# An antibody Fv against a phage head-tail adapter protein

The starting design was an antibody Fv set against a phage head-tail adapter protein from Alphaproteobacteria.

Target: MPGKSLIERIRFERPVSASDGQGGRKDGWETVITCRAQYTRLRGSEMVLADRLEGIQATVIRVRSAAQTRAVTTDWRIVDDRTGETFNIRSSIETDDRIYIDFAAESGVAT

Starting design: VH: QITLKESGPTLVKPTQTLTLTCTFSGFSLSDDDVEVSWIRQPPGKALEWLASISSRDFKSYNPSLKSRLTVTKDTSKNQVVLTMTNMDPVDTATYYCAREDWDYFVYWGQGTLVTVSS VL: DIQMTQSPSSLSTSVGDRVTITCRASQDVALELAWYQQKPGKAPKLLIYDAKKLQSGVASRFSGSGSGTDFTFTISSLQPEDVATYFCQQGTLDQITFGQGTKLEIK

In silico complex, binder last:
Amino acid sequence: MPGKSLIERIRFERPVSASDGQGGRKDGWETVITCRAQYTRLRGSEMVLADRLEGIQATVIRVRSAAQTRAVTTDWRIVDDRTGETFNIRSSIETDDRIYIDFAAESGVAT
Amino acid sequence: QITLKESGPTLVKPTQTLTLTCTFSGFSLSDDDVEVSWIRQPPGKALEWLASISSRDFKSYNPSLKSRLTVTKDTSKNQVVLTMTNMDPVDTATYYCAREDWDYFVYWGQGTLVTVSS
Amino acid sequence: DIQMTQSPSSLSTSVGDRVTITCRASQDVALELAWYQQKPGKAPKLLIYDAKKLQSGVASRFSGSGSGTDFTFTISSLQPEDVATYFCQQGTLDQITFGQGTKLEIK
């Protein structure tokens, strides 16, 4: 039986640089993918993180594996479509059954 | 026991707006992490997804019909409401509501046939 | 949009025969694919989810295989109660699409 839902909605945004019309470039973000996700909020269960800075939140963000989500690289960011919470992507791994991709992500830091 | 049931008019004239209500029991859009979806099927034809609304009030629409569709929920009444504007005879179909679990539909209503004709 | 194409559109075969129905997605959907059975006048019934997993309460003669773009649904030994229309479905990236269906009849 299908189990728990991917109830969160996220955007994957990639960095873009575009002409400013004056011979320069400006940085920004382009939304490429909007999809469902499941969050697992990580607490300080890793002892090596006991001395980390306040305000950093580690989260595993699970999405369905697809051609589009497999193309995401660590220089992209994730934005919660409801709250605007923004995550840096540290790494990604497709699950063993190849149904999902788990993104190790952090919020509370500048992207 | 999870159940869903569609209600609303069975005959609509062209250009009118269709409003359908899905009343469900055995789960809650405030307490459970689920979505309710509207899916239609013209007689003898394929299923066509119309819209979904989640416990977190995320709404999704079939892109080809998005301008004609609105989905809302009333969590206290265990209801989801679909509105479809500018009905046309090609919109004649059986309309289902269903609960979506992880992109799949395990629980369906019995469906309601909506006929669009003069 | 992701298009789902089923083959064949209809099939007539004998009780006890092996039935195979295919579904092709226009884009890679990994394992996000389901198979439904629909009898006349009834809502669809989920048989297979995540391409290969049997839904609870579904007979073991039903199975699914494939990944990416090409998927196969199999009935190992057709029974009289299996006369129905069968649909594949995907829901990748918040867009849900169904195959056009395969009508299965008994000779």
């Amino acid at each position: 039986m299908p189990g728990k839902s991917l109830i969160e909605r996220i955007r994957f945004e990639r960095p873009v640089s575009a002409s400013d019309g004056q011979g320069g470039r400006k940085d920004g973000w382009e939304t490429v993918i909007t999809c469902r996700a499941q969050y697992t909020r990580l607490r300080g269960s890793e002892m090596v993180l006991a001395d980390r800075l306040e305000g950093i939140q580690a989260t595993v963000i699970r999405v369905r594996s697809a051609a589009q989500t497999r193309a995401v690289t660590t220089d992209w960011r994730i934005v919660d479509d409801r709250t605007g919470e923004t995550f840096n992507i540290r790494s990604s791994i497709e699950t063993d059954d190849r149904i999902y991709i788990d993104f190790a992500a952090e919020s509370g830091v500048a992207t | 026991q999870i159940t869903l049931k569609e209600s609303g008019p069975t005959l609509v004239k062209p250009t009118q707006t269709l409003t359908l209500t899905c009343t469900f029991s055995g789960f809650s859009l405030s307490d459970d992490d689920v979505e309710v979806s509207w899916i239609r099927q013209p007689p003898g034809k394929a299923l066509e997804w119309l819209a979904s609304i989640s416990s977190r009030d995320f709404k999704s629409y079939n892109p080809s019909l998005k301008s004609r569709l609105t989905v809302t929920k009333d969590t206290s009444k265990n209801q989801v409401v679909l509105t479809m504007t500018n009905m046309d005879p090609v919109d004649t179909a059986t309309y289902y509501c269903a609960r979506e679990d992880w992109d799949y539909f395990v629980y369906w209503g019995q469906g309601t046939l909506v006929t669009v004709s003069s | 949009d992701i298009q789902m194409t089923q083959s064949p559109s209809s099939l007539s075969t004998s009780v006890g025969d092996r039935v195979t129905i295919t579904c092709r997605a226009s884009q890679d959907v990994a394992l996000e694919l389901a198979w439904y059975q629909q009898k006349p006048g009834k809502a669809p019934k989920l048989l297979i989810y995540d391409a290969k997993k049997l839904q609870s309460g579904v007979a073991s003669r039903f199975s699914g295989s494939g990944s990416g773009t090409d998927f196969t649904f199999t009935i190992s030994s057709l029974q009289p109660e299996d006369v129905a229309t069968y649909f594949c479905q995907q829901g990748t990236l918040d867009q849900i699409t169904f195959g056009q269906g395969t009508k299965l009849e008994i000779k």

All structures and outcomes here were computed, and none was confirmed by experiment. Binder residues are labelled heavy or light and numbered sequentially along each chain.

The Fv met several target arginines with acidic side chains. Heavy Glu35 and light Asp94 paired with target Arg9 and Arg36, heavy Glu100 with Arg36, and heavy Asp103 with Arg36 and Arg64. Light Glu32 and Asp50 also converged on target Arg64, while light Asp28 reached target Arg70. In CDR-H3, heavy Trp102 and Tyr104 lay against the target's N-terminal segment, and light Leu31 rested on target Arg98 and Ile99. This design served as the first lead.

## 1. Heavy F58T + heavy Y104W + light D50R

With heavy F58T + heavy Y104W + light D50R, predicted affinity decreased sharply. Heavy Phe58 had leaned on target Arg9, heavy Tyr104 had hydrogen-bonded to target Arg64, and light Asp50 had formed a salt bridge with that same arginine. The candidate could not be placed reliably, so its contacts are unknown. Repulsion between light Arg50 and target Arg64 is plausible, but was not isolated.

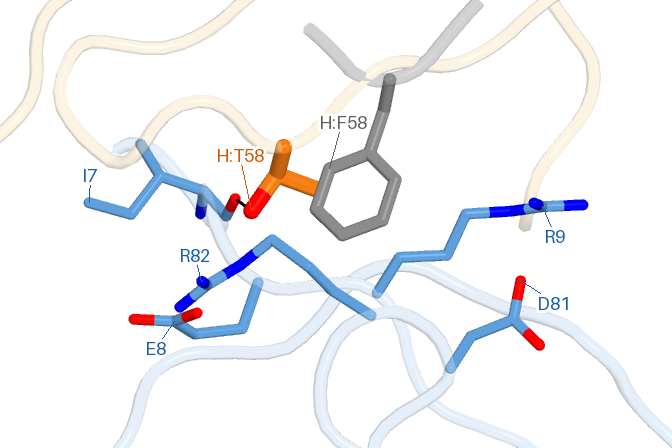
Heavy F58T is shown with the old side chain in gray, the new one in orange, and target Glu8, Arg9 and Arg82 in blue. These views use one predicted model apiece and draw its polar contacts as dashes; only those that persist from model to model count as bonds in the text.

## 2. Light A30G

Light A30G increased predicted affinity, and this candidate became the current lead. The CDR-L1 alanine had sat against target Ser65, whereas glycine only grazed Ser65 and Ala66. Reduced contact does not explain the gain, though glycine may have let the loop settle more comfortably.

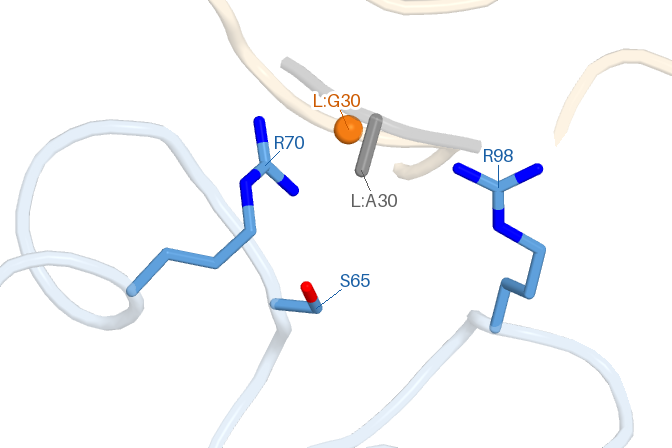
Light A30G is shown with target Ser65, Arg70 and Arg98.

## 3. Heavy S54N

Adding heavy S54N gave a candidate predicted to bind more tightly, which took over as the current lead. The CDR-H2 serine had made no persistent contact. Asparagine lay against target Ile7 and hydrogen-bonded to its backbone, so the longer side chain probably bridged a gap that serine could not. Elsewhere, light Tyr49 lost its packing against target Met1.

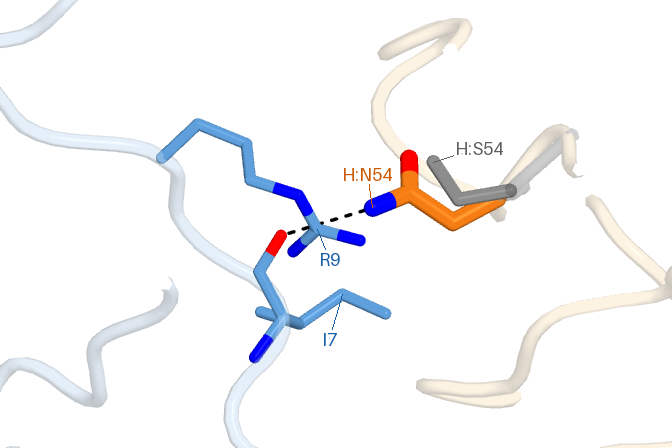
Heavy S54N appears beside target Ile7 and Arg9.

## 4. Light L31I

Light L31I caused a large decrease in predicted affinity and was dropped. Leucine in CDR-L1 had covered target Arg98 and Ile99, but isoleucine kept only Ile99. Branching next to the backbone may fit poorly here. Farther away, target Arg9 lost its salt bridge to heavy Glu35 and gained a hydrogen bond to heavy Ser60, suggesting a wider shift.

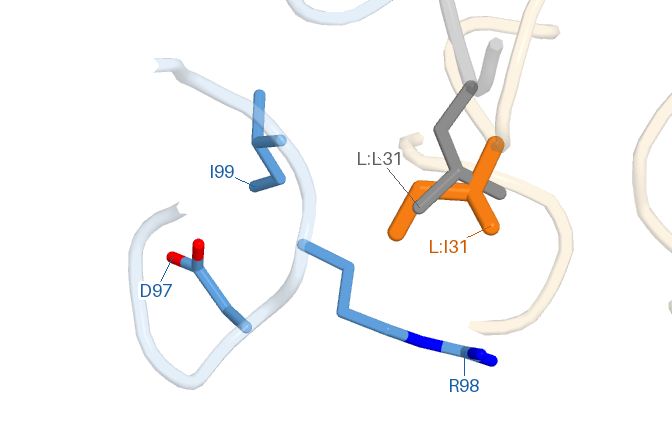
Light L31I is drawn with target Asp97, Arg98 and Ile99.

## 5. Heavy S60Q + light G30A + light K53N

The candidate carrying heavy S60Q + light G30A + light K53N was predicted to bind far more weakly than the current lead. Heavy Gln60 gained a hydrogen bond to target Arg9, light Ala30 returned to target Ser65, and light Asn53 gave up the lysine's faint contact with target Ile99. Heavy Asn54 also lost its packing against target Ile7. Undoing the favorable glycine probably contributed, though its share is unknown.

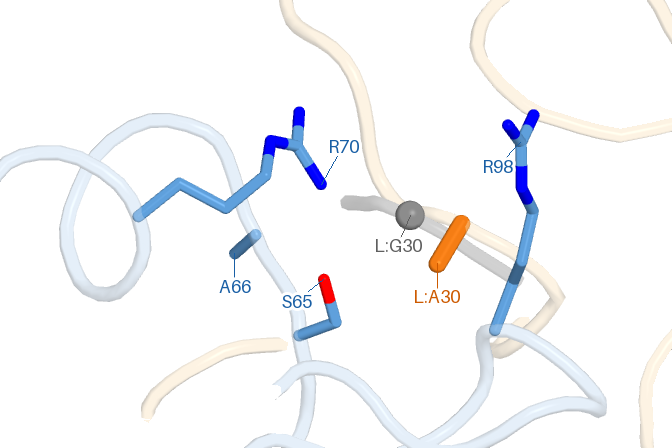
Light G30A is shown near target Ser65, Ala66 and Arg70.

## 6. Light D28Y + light E32R + light L93I

Light D28Y + light E32R + light L93I lowered predicted affinity steeply. In the current lead, light Asp28 and Glu32 formed salt bridges with target Arg70 and Arg64 respectively, and light Leu93 touched target Gln68. No dependable arrangement emerged for the candidate. Removing both acids and adding a positive charge near target Arg64 would be expected to suit this basic surface poorly.

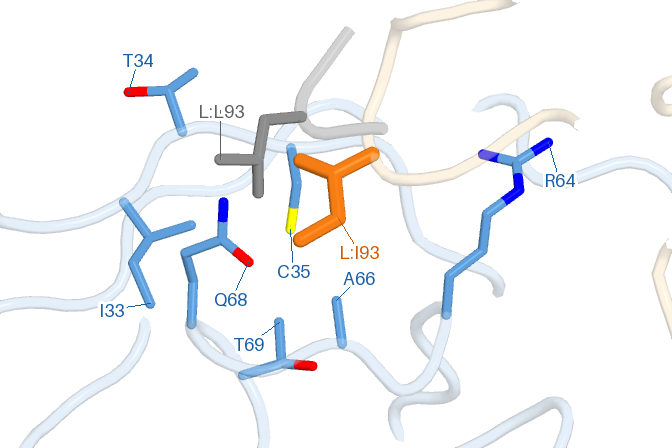
Light L93I appears with target Ile33, Thr34, Cys35 and Gln68.

## 7. Light L31Y

Light L31Y left predicted affinity essentially unchanged, so leucine stayed. Tyrosine covered target Arg98 and Ile99 as leucine had, and heavy Trp102 picked up a hydrogen bond to the backbone of target Gly3. The site apparently had room for a ring without rewarding it.

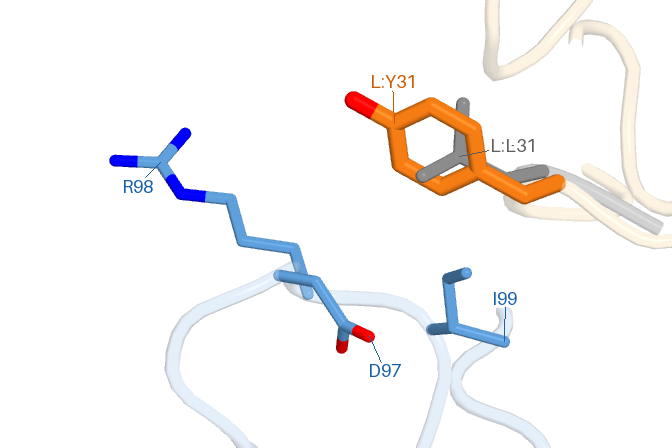
Light L31Y is shown beside target Asp97, Arg98 and Ile99.

## 8. Heavy D33N + heavy R56S + light I96S

After heavy D33N + heavy R56S + light I96S, the Fv was predicted to bind much more weakly. Heavy residue 33 moved from target Ile7 to Ser5, hydrogen-bonding to its backbone. Heavy Ser56 lacked the arginine's salt bridge to target Glu8 and its contact with Ile7, while light Ser96 lost a marginal contact with target Arg36. The bridge from heavy Glu35 to target Arg9 also disappeared. Losing heavy Arg56 is a reasonable suspect, but it was never tested alone.

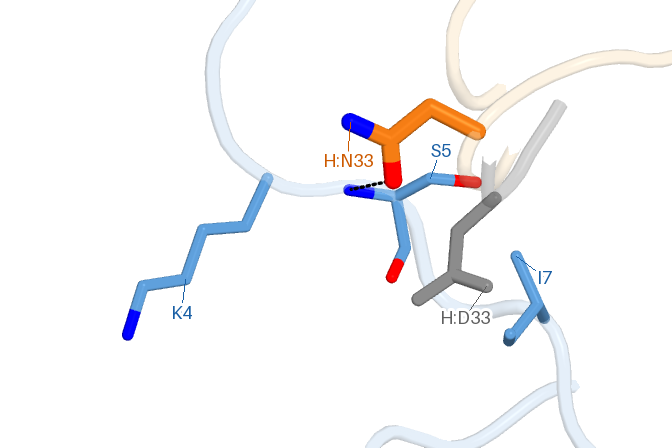
Heavy D33N is drawn with target Lys4, Ser5 and Ile7.

## 9. Light L31F

With light L31F, predicted affinity held steady and the current lead was retained. Phenylalanine preserved leucine's contacts with target Arg98 and Ile99, much as tyrosine had, suggesting that the hydroxyl mattered little. Heavy Trp102 gained contacts with target Lys4 and Ser5, while heavy Asp33 slipped off target Ile7.

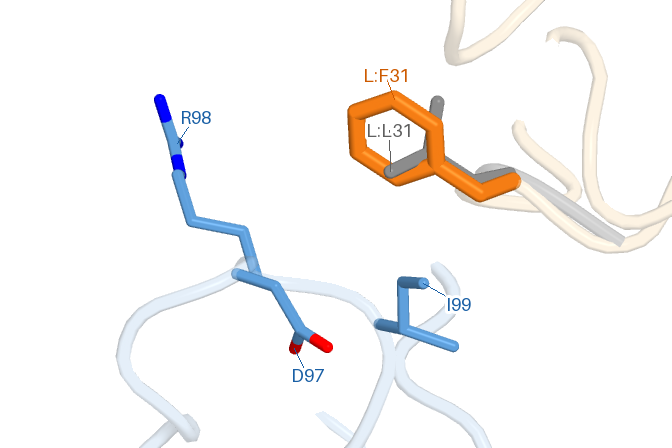
Light L31F appears next to target Asp97, Arg98 and Ile99.

## 10. Heavy Y104W

Heavy Y104W on its own made no appreciable difference to predicted affinity and was not kept. Tyrosine had lain against target Arg64 and hydrogen-bonded to it, whereas tryptophan only brushed it. A new hydrogen bond from heavy Asp103 to the backbone of target Leu6 may have compensated. The loss in candidate 1 therefore more likely came from its other substitutions or their combination, although the background differed.

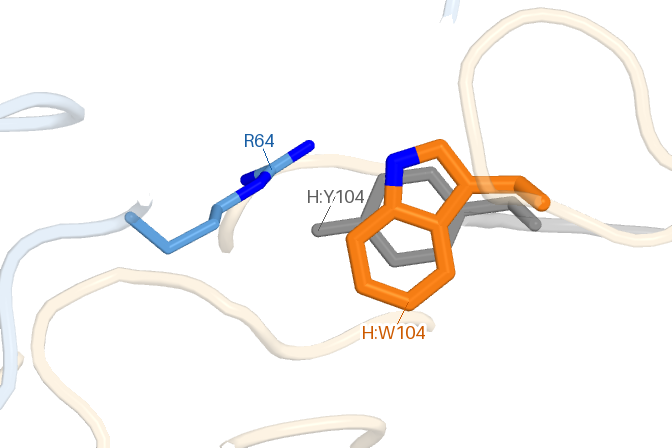
Heavy Y104W is shown with target Arg64.

## 11. Heavy F58W + light G30Y + light L93W

Combining heavy F58W + light G30Y + light L93W greatly decreased predicted affinity. In the current lead, heavy Phe58 nestled among target Glu8, Arg9, Asp81 and Arg82, light Gly30 skimmed the surface around target Ser65, and light Leu93 met target Gln68. All the replacements were bulkier, so crowding is possible, but the modelled complex was too uncertain to show it.

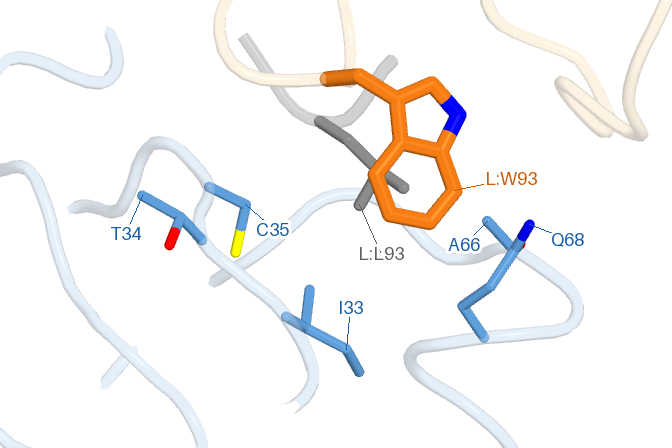
Light L93W is drawn near target Ile33, Thr34, Cys35 and Gln68.

## 12. Heavy N54E

The heavy N54E candidate was predicted to bind more weakly. Glutamate formed a salt bridge with target Arg82 but abandoned asparagine's packing and backbone hydrogen bond at target Ile7. The backbone of heavy Trp102 also lost its hydrogen bond to target Arg64. The new charge pair apparently did not repay these losses.

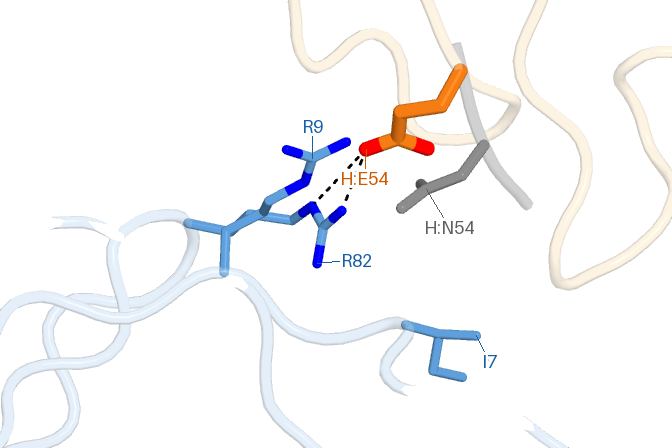
Heavy N54E appears with target Ile7, Arg9 and Arg82.

## 13. Light D50W

Light D50W brought a steep decrease in predicted affinity. Tryptophan in CDR-L2 kept the contact with target Ile99 and added one with Pro2, but could not replace aspartate's salt bridge to target Arg64. Heavy Glu35 lost its bridge to target Arg9 as well. This position seems to favor a small acid, though lost charge and added bulk cannot be separated here.

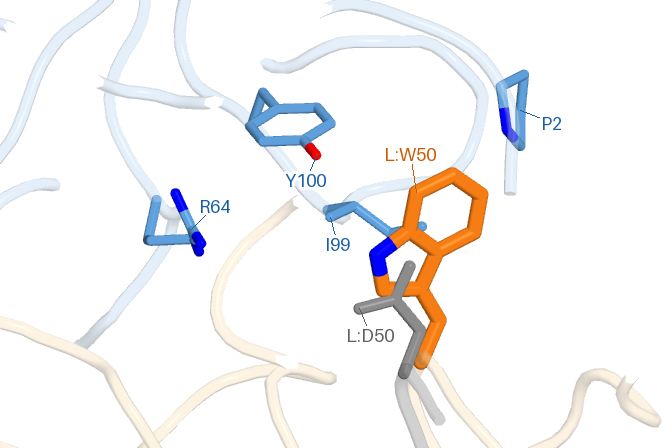
Light D50W is shown among target Pro2, Arg64, Ile99 and Tyr100.

## 14. Heavy F58Q + heavy W102I + light D28L

For heavy F58Q + heavy W102I + light D28L, the prediction was far weaker binding. The substitutions removed the heavy Phe58 ring beside target Arg9, the heavy Trp102 ring against target Pro2, and the light Asp28 charge paired with target Arg70. Any of these could have mattered, and the candidate had no trustworthy placement from which to read new contacts.

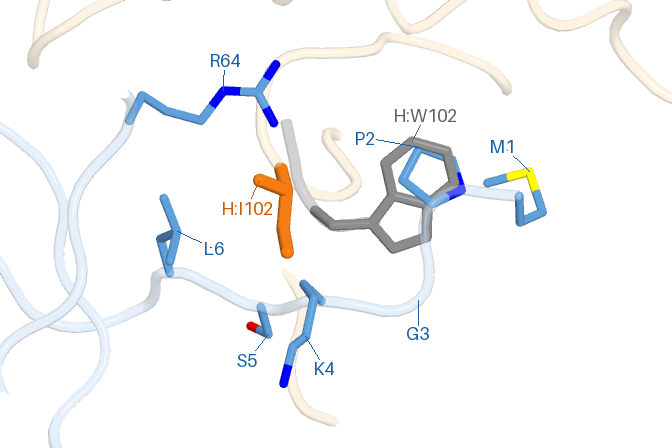
Heavy W102I is drawn with target Met1 through Leu6 and Arg64.

## 15. Light L31K

Light L31K was predicted to bind about as tightly as the current lead, which stayed in place. Lysine kept the contact with target Ile99 and exchanged packing against Arg98 for a hydrogen bond to the backbone of Asp97. Since lysine gave up target Arg98 without penalty, that loss alone probably does not account for the isoleucine result.

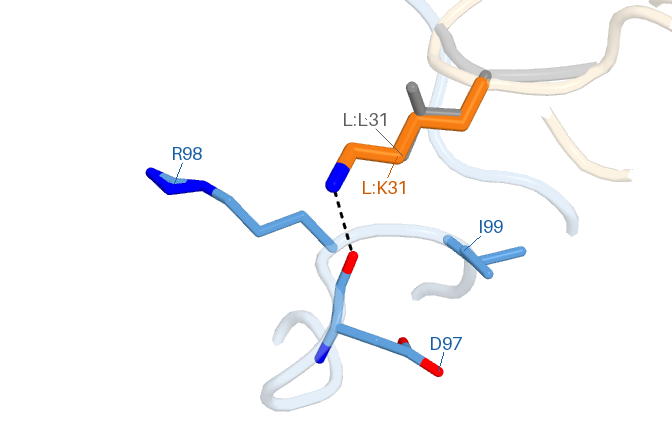
Light L31K appears beside target Asp97, Arg98 and Ile99.

## 16. Heavy N54D + heavy E100V + light L31F

Together, heavy N54D + heavy E100V + light L31F left predicted affinity about level, and none was carried forward. Heavy Asp54 still touched target Ile7 but traded the backbone hydrogen bond for a salt bridge to target Arg9, which lost its bridge to light Asp94. Heavy Val100 gave up the salt bridge to target Arg36, and light Phe31 kept leucine's contacts. The heavy Glu100 bridge thus seemed dispensable, at least in this combination.

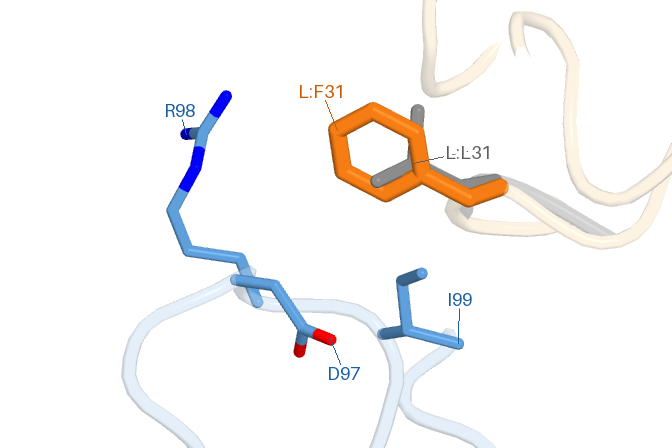
Light L31F is shown with target Asp97, Arg98 and Ile99.

## 17. Heavy N54D

Made alone, heavy N54D decreased predicted affinity. Aspartate again paired with target Arg9, this time losing both the packing and the hydrogen bond at target Ile7. Both acids thus fell short as single substitutions, perhaps because a carboxylate cannot donate a hydrogen bond as asparagine's amide can. The accompanying substitutions in candidate 16 apparently offset this cost.

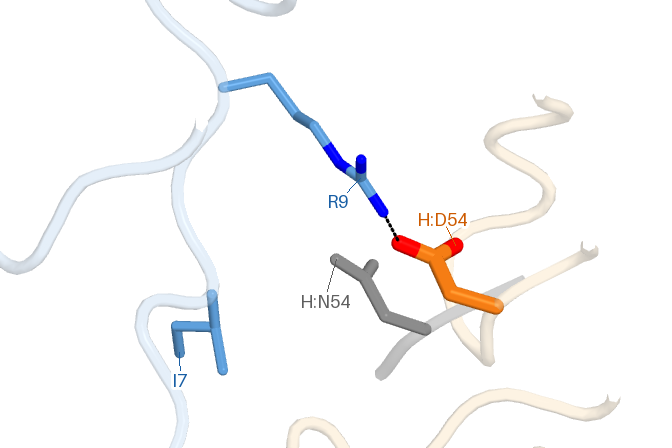
Heavy N54D is drawn beside target Ile7 and Arg9.

## 18. Heavy F58Y + light L93T + light D94N

With heavy F58Y + light L93T + light D94N, predicted affinity increased, making this candidate the current lead. Heavy Tyr58 kept the ring's contacts with target Glu8, Arg9 and Arg82, and exchanged Asp81 for Asp80, to which it hydrogen-bonded. In CDR-L3, light Thr93 only skimmed target Gln68 and its surroundings. Light Asn94 left the salt bridges to target Arg9 and Arg36 to lie against Thr34 and Cys35, forming a main-chain hydrogen bond with Thr34.

Elsewhere, heavy Ser60 hydrogen-bonded to target Arg9, and heavy Asp103 to the backbone of target Leu6. The new hydrogen bonds may have outweighed the lost charge pairs, but no single substitution can be credited.

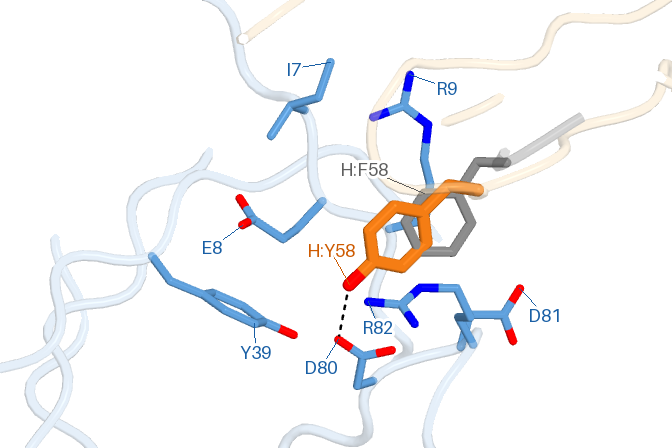
Heavy F58Y appears among target Glu8, Arg9, Asp80 and Arg82.

## The final design and what the target favors

Candidate 18 ranked best overall and was predicted to bind far more tightly than the starting design. It carried heavy S54N + heavy F58Y + light A30G + light L93T + light D94N.

Final design: VH: QITLKESGPTLVKPTQTLTLTCTFSGFSLSDDDVEVSWIRQPPGKALEWLASINSRDYKSYNPSLKSRLTVTKDTSKNQVVLTMTNMDPVDTATYYCAREDWDYFVYWGQGTLVTVSS VL: DIQMTQSPSSLSTSVGDRVTITCRASQDVGLELAWYQQKPGKAPKLLIYDAKKLQSGVASRFSGSGSGTDFTFTISSLQPEDVATYFCQQGTTNQITFGQGTKLEIK

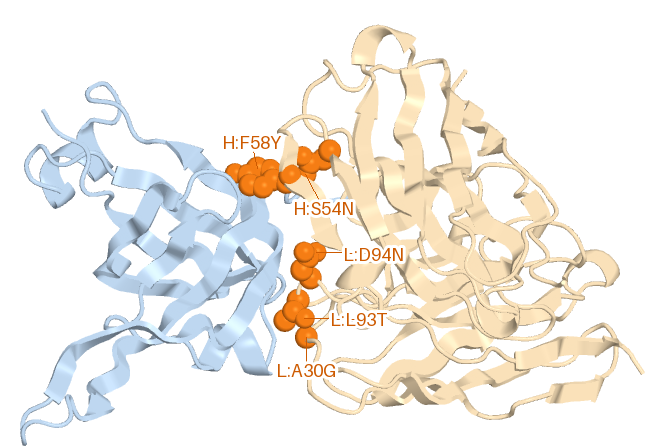
The final complex is shown with the target in pale blue, the binder in pale orange, and side chains that differ from the start as orange spheres.

The predictions favored well-placed acids facing the target's arginines: heavy Glu35 at target Arg9 and Arg36, heavy Asp103 at Arg36 and Arg64, light Asp50 at Arg64, and light Asp28 at Arg70. Of these, only light Asp50 was tested alone. Heavy Trp102 supplied a ring against the target's N-terminal segment, while heavy Arg56 paired with target Glu8.

Around that core, the predictions preferred asparagine at heavy 54 for the backbone of target Ile7, and glycine at light 30. Tyrosine at heavy 58 and small, neutral polar residues at light 93 and 94 were favored as a set. Light 31 accepted leucine, phenylalanine, tyrosine or lysine, and heavy 104 took either tyrosine or tryptophan.

The predictions argued against isoleucine at light 31, tryptophan at light 50, and an acid introduced alone at heavy 54. Less directly, the combined substitutions warned against adding positive charge near target Arg64 or enlarging several interface side chains at once.